An arginine on a loop near the N terminus stands out at this site on a pyocin activator PrtN family protein from Halorhodospira. Beside it lie a helix bearing leucines and a methionine, and a second loop with a tyrosine and a threonine.

Target sequence: MTSRSPTLLLLMAEHEYRTTLTVEEAGERYWGYTPAHARRLANEGTFPIPAFRAAESRKAPWLVLVSDLAEHLDTCRARAVKEREELRKVSA

The binder is a nanobody, numbered sequentially along its chain rather than by an antibody scheme.

Starting sequence: QVQLQESGGGLVQPGGSLRLSCAASGSIFSRDWVGWYRQAPGKQREPVAISLSPDDTVYAEPVKGRFTISRDNAQNKVYLQMNSLKPEDTAVYYCWLNKIIINTSSWGQGTQVTVSS

A model of the two together, with the target as the first chain:
């Protein structure tokens, strides 16, 4: 049985309970990308979390799942917690 | 568009249990997100429990350990088992389904749960 951290629910609340975001929205808010840069990364397959389109069209938006974003943010937080613990061990 | 119908709400004393059911008029696939939201008078609708897949769930902090979401995709049903109910759980509970690929939500009409002595 798997129970996620609450990050997913917080992200859904922040984004009006949407289950997907465009790469432009996510890229700007969480990575500081311009819209053009976010689209370029998605087209190249190098966006930091999985990006997909619902249709084979250059006009179809690139999308990410908020669940994948939540997992990414939880990973970043876990790394930051570990780094802070290491710094505390060496501080006077 | 999938139609959702909730049942199982009612009046219960604090500490009691209820089991909510939601029947879908169409197929629920393993990749569809299903869940329960609730809305108390004068408050915004909030998520209670979401199942992203049969083995992947998330709960709001106030209900963790007391509520359990389950799904029966073969029967097109979603359930919410609610134990150790408190007065603050009083709300209309809504079934929710999202077809992720098309990002389309369906909502039930709601079922009233009242927890009062």
């Amino acid at each position: 049985m798997t129970s996620r951290s609450p990050t997913l629910l917080l992200l859904m609340a922040e984004h009006e309970y949407r289950t997907t975001l465009t790469v432009e929205e996510a890229g700007e808010r969480y990575w500081g990308y311009t819209p053009a840069h976010a689209r370029r990364l998605a087209n190249e397959g190098t966006f930091p979390i999985p990006a997909f389109r619902a249709a084979e069209s250059r006009k179809a938006p690139w999308l990410v799942l908020v669940s994948d974003l939540a997992e990414h943010l939880d990973t970043c937080r876990a790394r930051a917690v570990k780094e802070r613990e290491e710094l505390r061990k060496v501080s006077a | 568009q999938v139609q959702l119908q909730e049942s199982g709400g009612g009046l219960v004393q604090p500490g009691g249990s209820l089991r909510l059911s939601c029947a879908a008029s169409g197929s629920i696939f393993s990749r569809d997100w299903v869940g329960w939201y609730r809305q108390a008078p004068g408050k915004q609708r909030e998520p209670v429990a979401i199942s992203l897949s049969p083995d992947d769930t998330v709960y709001a902090e106030p209900v963790k350990g007391r509520f359990t979401i389950s799904r029966d995709n073969a029967q097109n049903k979603v359930y919410l088992q609610m134990n150790s109910l408190k007065p603050e759980d009083t709300a209309v509970y809504y079934c929710w389904l999202n077809k992720i690929i098309i990002n389309t939500s369906s909502w039930g009409q709601g079922t009233q749960v009242t927890v009062s002595s």

All structures here are computer predictions, and every outcome is calculated from the predicted interface, not measured. Each variant adds one or more swaps to the best design so far, called the incumbent.

What does L52Q/W96R do to the starting design? Computed binding goes down sharply. The binder's Leu52, in CDR2, originally rests against target Arg4 and Leu8, and its Trp96, in CDR3, against target Met12 and Thr19. With polar side chains at both positions, the model cannot place the nanobody reliably. Lost hydrophobic contact is a likely cause, though the two swaps cannot be separated.

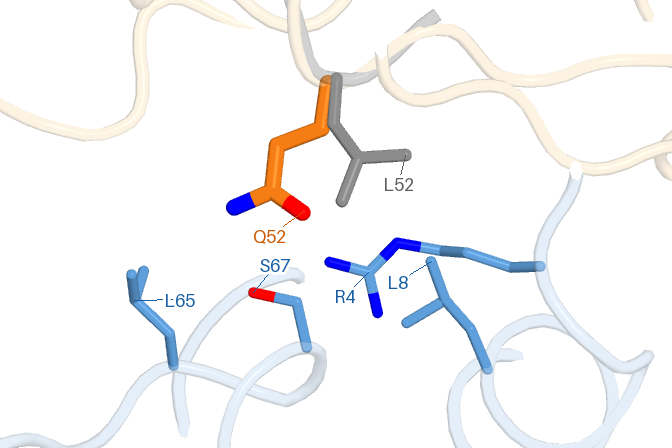
L52Q, laid onto the earlier pose, beside target Arg4, Leu8, Leu65 and Ser67, with the old side chain gray, the new one orange and target residues blue. These views use one predicted model apiece and draw its polar contacts as dashes; only those that persist from model to model count as bonds in the text.

How does P54E/N103D fare? Computed binding goes up, and this variant becomes the incumbent. Binder position 54, in CDR2, has no lasting contact either way. In CDR3, Asn103 offers a hydrogen bond to target Thr19, whereas Asp103 lies against Arg18 and Thr19 and bonds to both backbone and side chain of Thr19 and Thr20. A carboxylate is a good acceptor for such amides and hydroxyls, which may explain the gain, but neither swap is tested alone.

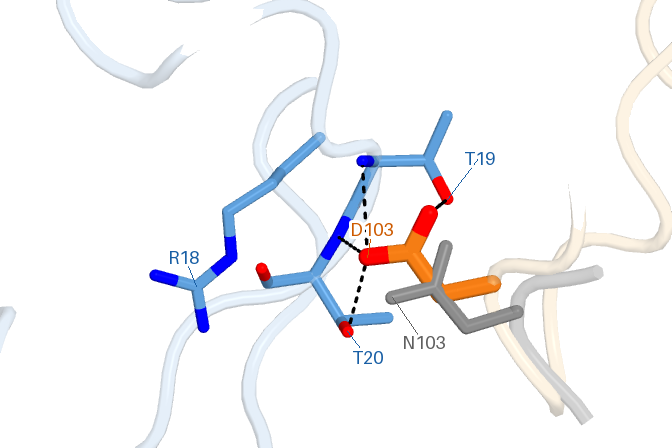
N103D beside target Arg18, Thr19 and Thr20.

What comes of I100V, in CDR3? It sends computed binding up and is carried forward. The binder's Ile100 leans on target Thr19 and Leu65; Val100 gives up that packing and makes a hydrogen bond to Thr19 through its backbone. The shorter side chain may let the loop settle into a better bonding position.

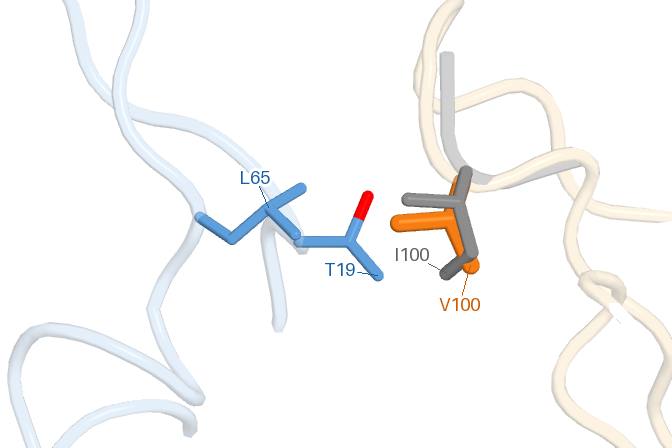
I100V near target Thr19 and Leu65.

And L52E on its own? Computed binding falls steeply, so the incumbent stays. The binder's leucine contacts with target Arg4 and Leu8 give way to an uncertain placement. Glutamate might seem a natural partner for arginine, but this position probably needs to cover Leu8 and the hydrocarbon stem of Arg4, a job that suits a charged group poorly.

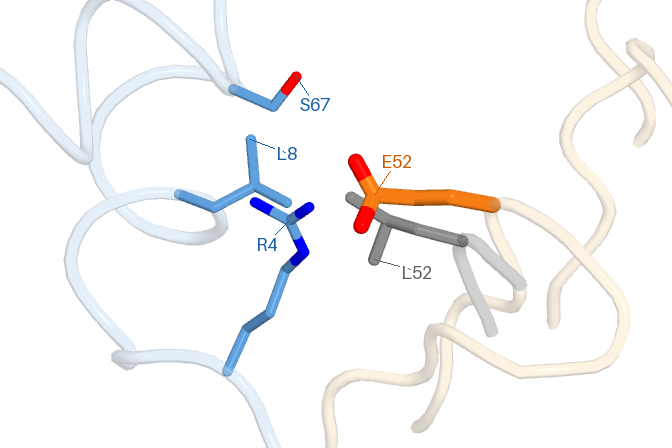
L52E with target Arg4, Leu8 and Ser67.

What happens with W33Q/Y59M/I101W? Computed binding goes far down. In the incumbent, Trp33 of CDR1 spans target Leu8, Met12, Thr19, Val66 and Ser67, Tyr59 of CDR2 grazes Leu9, and Ile101 of CDR3 meets Phe52 and Ala54. The variant has no dependable docking position. Losing the broad indole ring at 33 is the obvious suspect, although the other swaps may contribute.

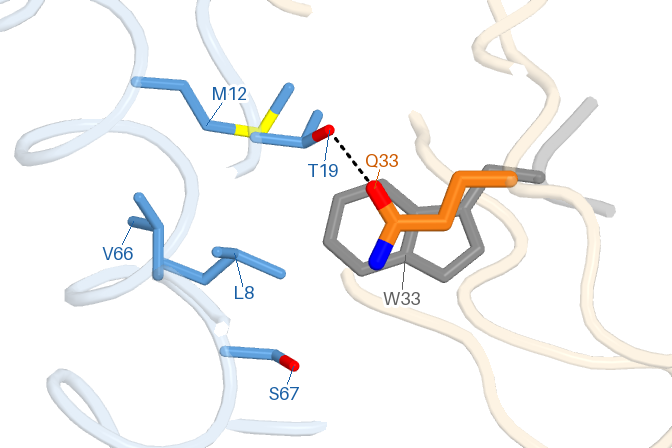
W33Q among target Leu8, Met12, Thr19, Val66 and Ser67.

Where does R31T/I102W/T104I lead? Computed binding rises, and all three swaps join the incumbent. Binder positions 31, in CDR1, and 104, in CDR3, hold no steady contact before or after. Trp102 just reaches target Ala54, where Ile102 has no regular partner. So light a touch does little to explain the gain.

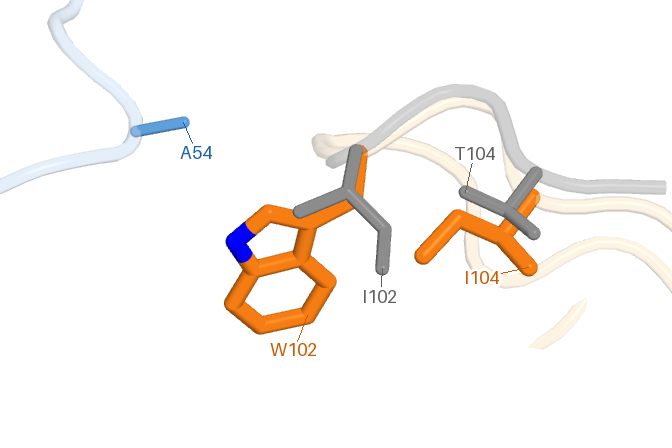
I102W and T104I with target Ala54.

What if W102I then restores the isoleucine? Computed binding goes down, and the incumbent keeps Trp102. The binder's faint contact with target Ala54 disappears with the ring. This single swap shows that tryptophan contributes in the prediction, perhaps through its reach or by shaping CDR3.

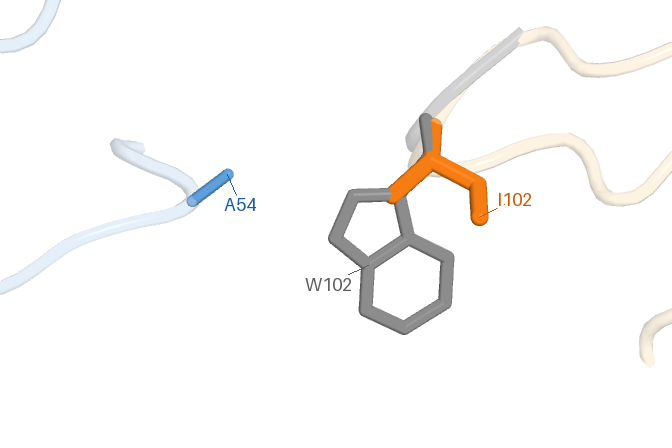
W102I near target Ala54.

How does CDR2 respond to L52P/D56S? The result is a large drop in computed binding. The binder's Pro52 only brushes target Leu8 and no longer covers Arg4. Ser56 still lies against Arg4 but loses the aspartate's salt bridge, while also removing a like charge near target Glu71.

Elsewhere, binder Trp33, Ile50 and Val58 lose their respective contacts with Val66, Met12 and Arg4. New CDR3 packing on target Thr19, Leu65 and Ala54 apparently cannot make up for these losses.

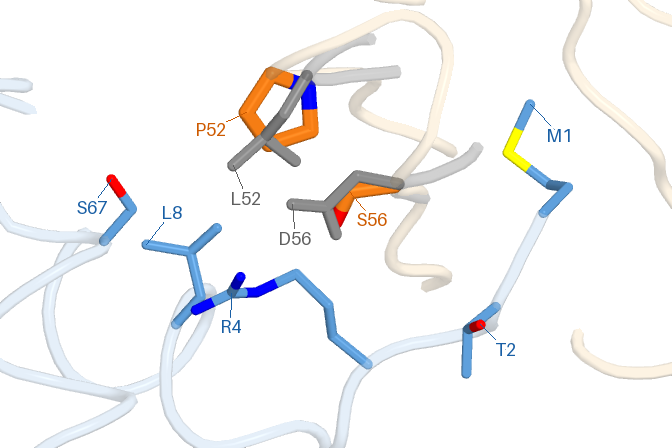
L52P and D56S with target Met1, Thr2, Arg4, Leu8 and Ser67.

What is the effect of D56E/W96Y/I101L? Computed binding goes down a long way, though the swaps are chemically mild. The binder's Glu56 keeps the salt bridge to target Arg4, Leu101 meets Phe52 as isoleucine does, and Tyr96 skims Met12 and Thr19 where tryptophan by now only skims Met12.

CDR2 picks up backbone hydrogen bonds to target Thr2 and a contact with Met1, while binder Trp33 loses Val66 and Tyr59 loses Ser3. This suggests a shifted fit, but does not clearly account for the size of the fall.

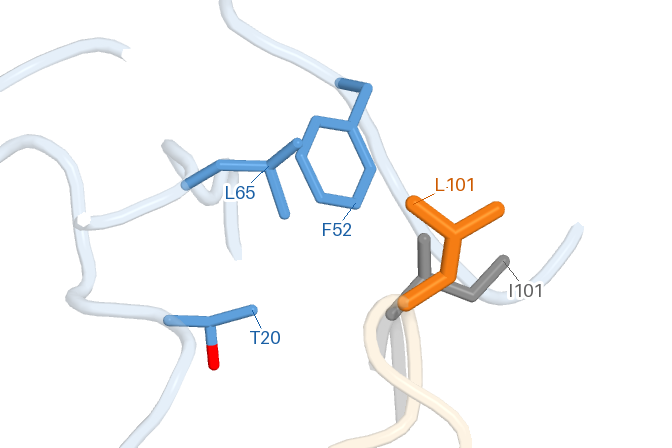
I101L beside target Thr20, Phe52 and Leu65.

What follows from I50V/T57S, both in CDR2? Down goes computed binding, by a wide margin. The binder's Ile50 touches target Leu9 and Met12, but Val50 reaches only Leu9. Ser57 preserves the threonine's backbone-to-backbone hydrogen bond with Arg4. A gap over Met12 is a plausible cause, though the serine may share responsibility.

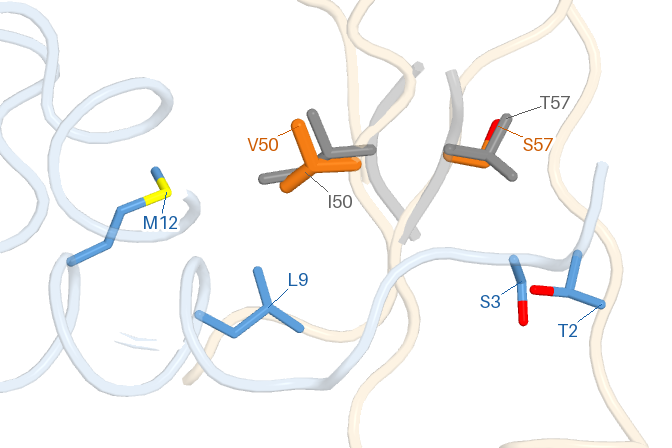
I50V and T57S with target Thr2, Ser3, Leu9 and Met12.

Does T57I/N98T change anything? It brings computed binding down heavily. Yet the binder's Ile57 retains the backbone bond to target Arg4, and Thr98, in CDR3, grazes Thr19 just as asparagine does. The contacts leave this result unexplained.

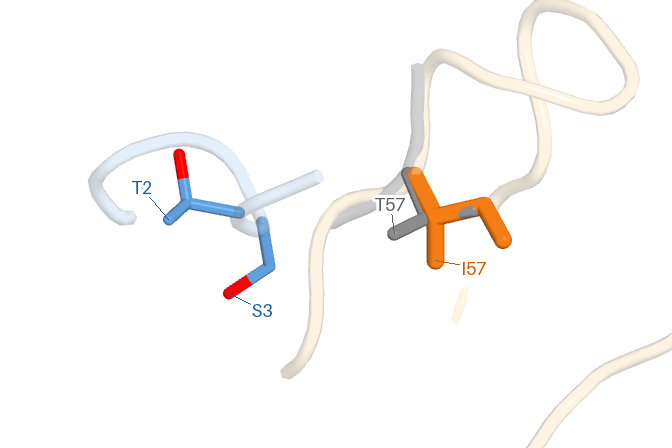
T57I near target Thr2 and Ser3.

How about V100F? Computed binding ends up much lower. The binder's Phe100 presses on target Leu65, but the valine's backbone hydrogen bond to Thr19 is gone. Binder Arg45 gains a backbone bond to Tyr17, and Trp96 and Asn98 close up on Met12 and Thr19, without rescuing the variant. Both isoleucine and phenylalanine reach Leu65, lack the Thr19 bond and trail valine, which suggests that this bond matters more than extra bulk.

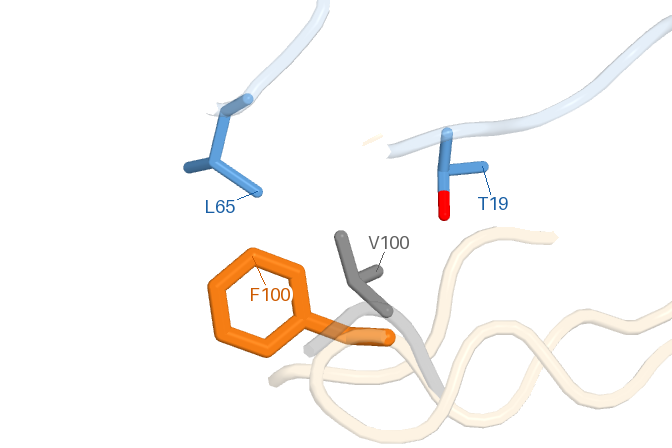
V100F beside target Thr19 and Leu65.

What does W33E/V58D/N98L bring? Computed binding goes down drastically, and the model finds no convincing arrangement of the pair. Acids replace the binder's Trp33, with its broad footprint around target Leu8 and Met12, and Val58 of CDR2, which sits on Arg4 and Leu9. Asn98 has only a slight contact with Thr19 to lose. Burying carboxylates against this greasy helix would probably be costly.

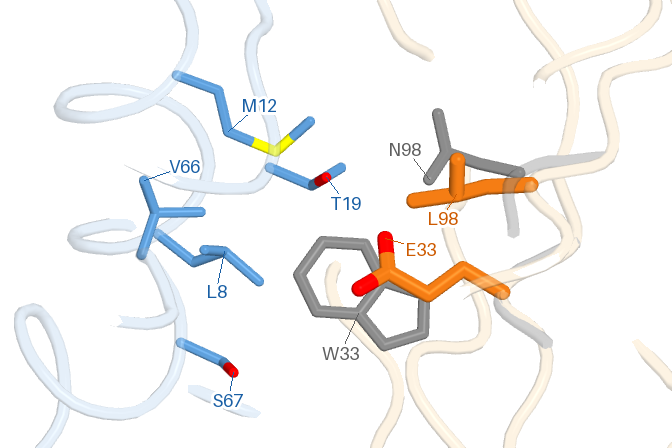
W33E and N98L, laid onto the earlier pose, with target Leu8, Met12, Thr19, Val66 and Ser67.

How does L52K/Y59Q compare with the incumbent? Its computed binding is far lower, and its placement is unreliable. The swaps remove the binder's leucine from target Arg4 and Leu8, and its tyrosine from Ser3. Lysine would put a positive charge beside an arginine and a hydrophobic side chain, a plausible penalty that cannot be separated from the effect of Gln59.

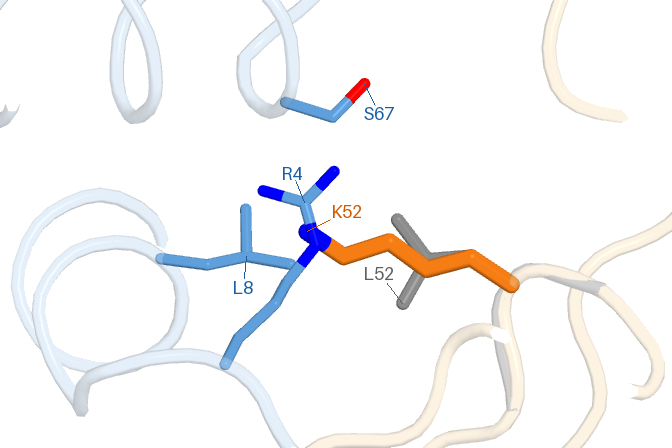
L52K, laid onto the earlier pose, near target Arg4, Leu8 and Ser67.

What about I50S/L52I/I101S? Computed binding drops a great deal, with no trustworthy complex to inspect. In the incumbent, Ile50 covers target Leu9 and Met12, Leu52 covers Arg4 and Leu8, and Ile101 meets Phe52. Small, polar serines would probably leave hydrophobic surface bare, while isoleucine branches closer to the backbone than leucine and may fit differently.

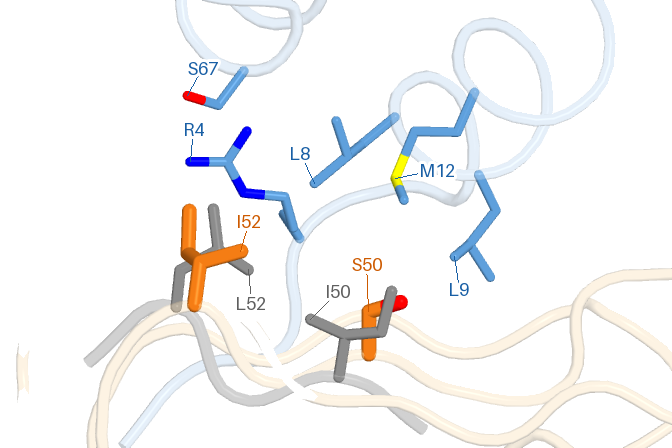
I50S and L52I with target Arg4, Leu8, Leu9, Met12 and Ser67.

And I50K/L52I/Y59H? Computed binding goes down severely, and the docking is uncertain. Lysine would bring a charge to where the binder's Ile50 meets target Leu9 and Met12. The swaps also alter the side chains that face Arg4, Leu8 and Ser3. Since L52I appears only alongside other swaps, its own effect is unknown.

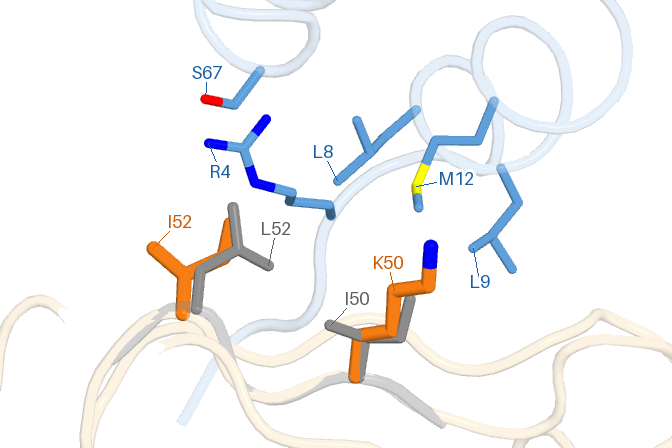
I50K and L52I, laid onto the earlier pose, with target Arg4, Leu8, Leu9, Met12 and Ser67.

What results from L52W/V58W/N98Q? A steep fall in computed binding, with no clear position for the nanobody. The binder's Leu52 and Val58 both touch target Arg4, with Leu8 and Leu9 as their other respective partners, while Asn98 hardly meets Thr19. Two tryptophans keep the surface hydrophobic but may be too bulky for the space.

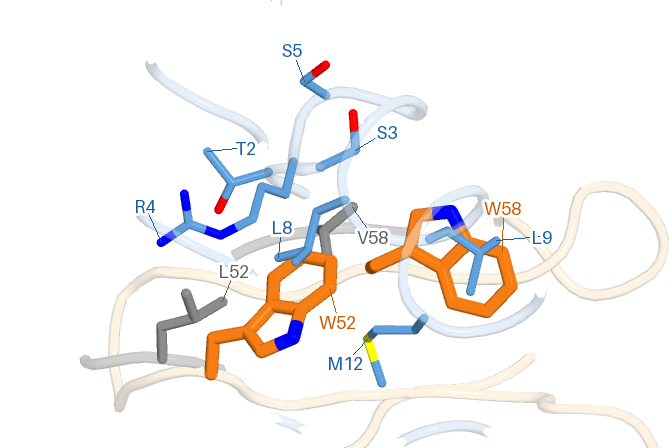
L52W and V58W among target Arg4, Leu8, Leu9 and Met12.

The best design overall is the incumbent carrying R31T/P54E/I100V/I102W/N103D/T104I. Its computed binding is far above that of the start, and its interface is predicted with confidence.

Final sequence: QVQLQESGGGLVQPGGSLRLSCAASGSIFSTDWVGWYRQAPGKQREPVAISLSEDDTVYAEPVKGRFTISRDNAQNKVYLQMNSLKPEDTAVYYCWLNKVIWDISSWGQGTQVTVSS

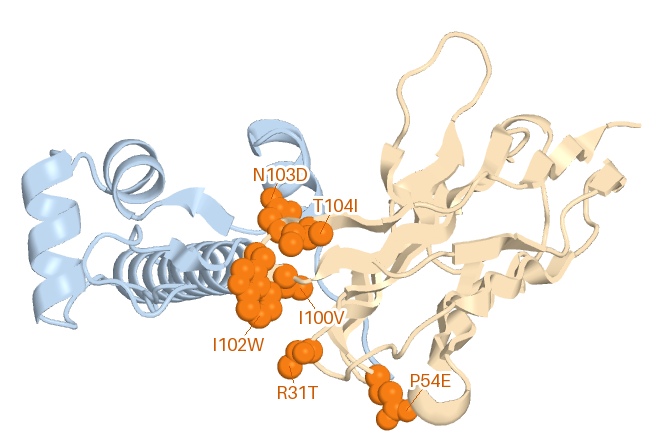
The whole final complex, with the target pale blue, the binder pale orange and side chains that differ from the start as orange spheres.

For this target, the predictions favor a close-fitting hydrophobic cover over Leu8, Leu9, Met12 and Tyr17. The binder supplies it with the broad ring of Trp33, the aliphatic Ile50, Leu52 and Val58, and framework Tyr37 and Pro47. Target Arg4 is held by a salt bridge from binder Asp56 and a backbone bond from Thr57.

In CDR3, the predictions favor a small valine at 100 and an aspartate at 103, both hydrogen-bonded to target Thr19, along with Ile101 against Phe52 and a tryptophan at 102. They argue against a charge at binder position 52 and extra bulk at 100. With less certainty, because the swaps come in groups, they also argue against polar, shorter or much larger side chains in the hydrophobic cover.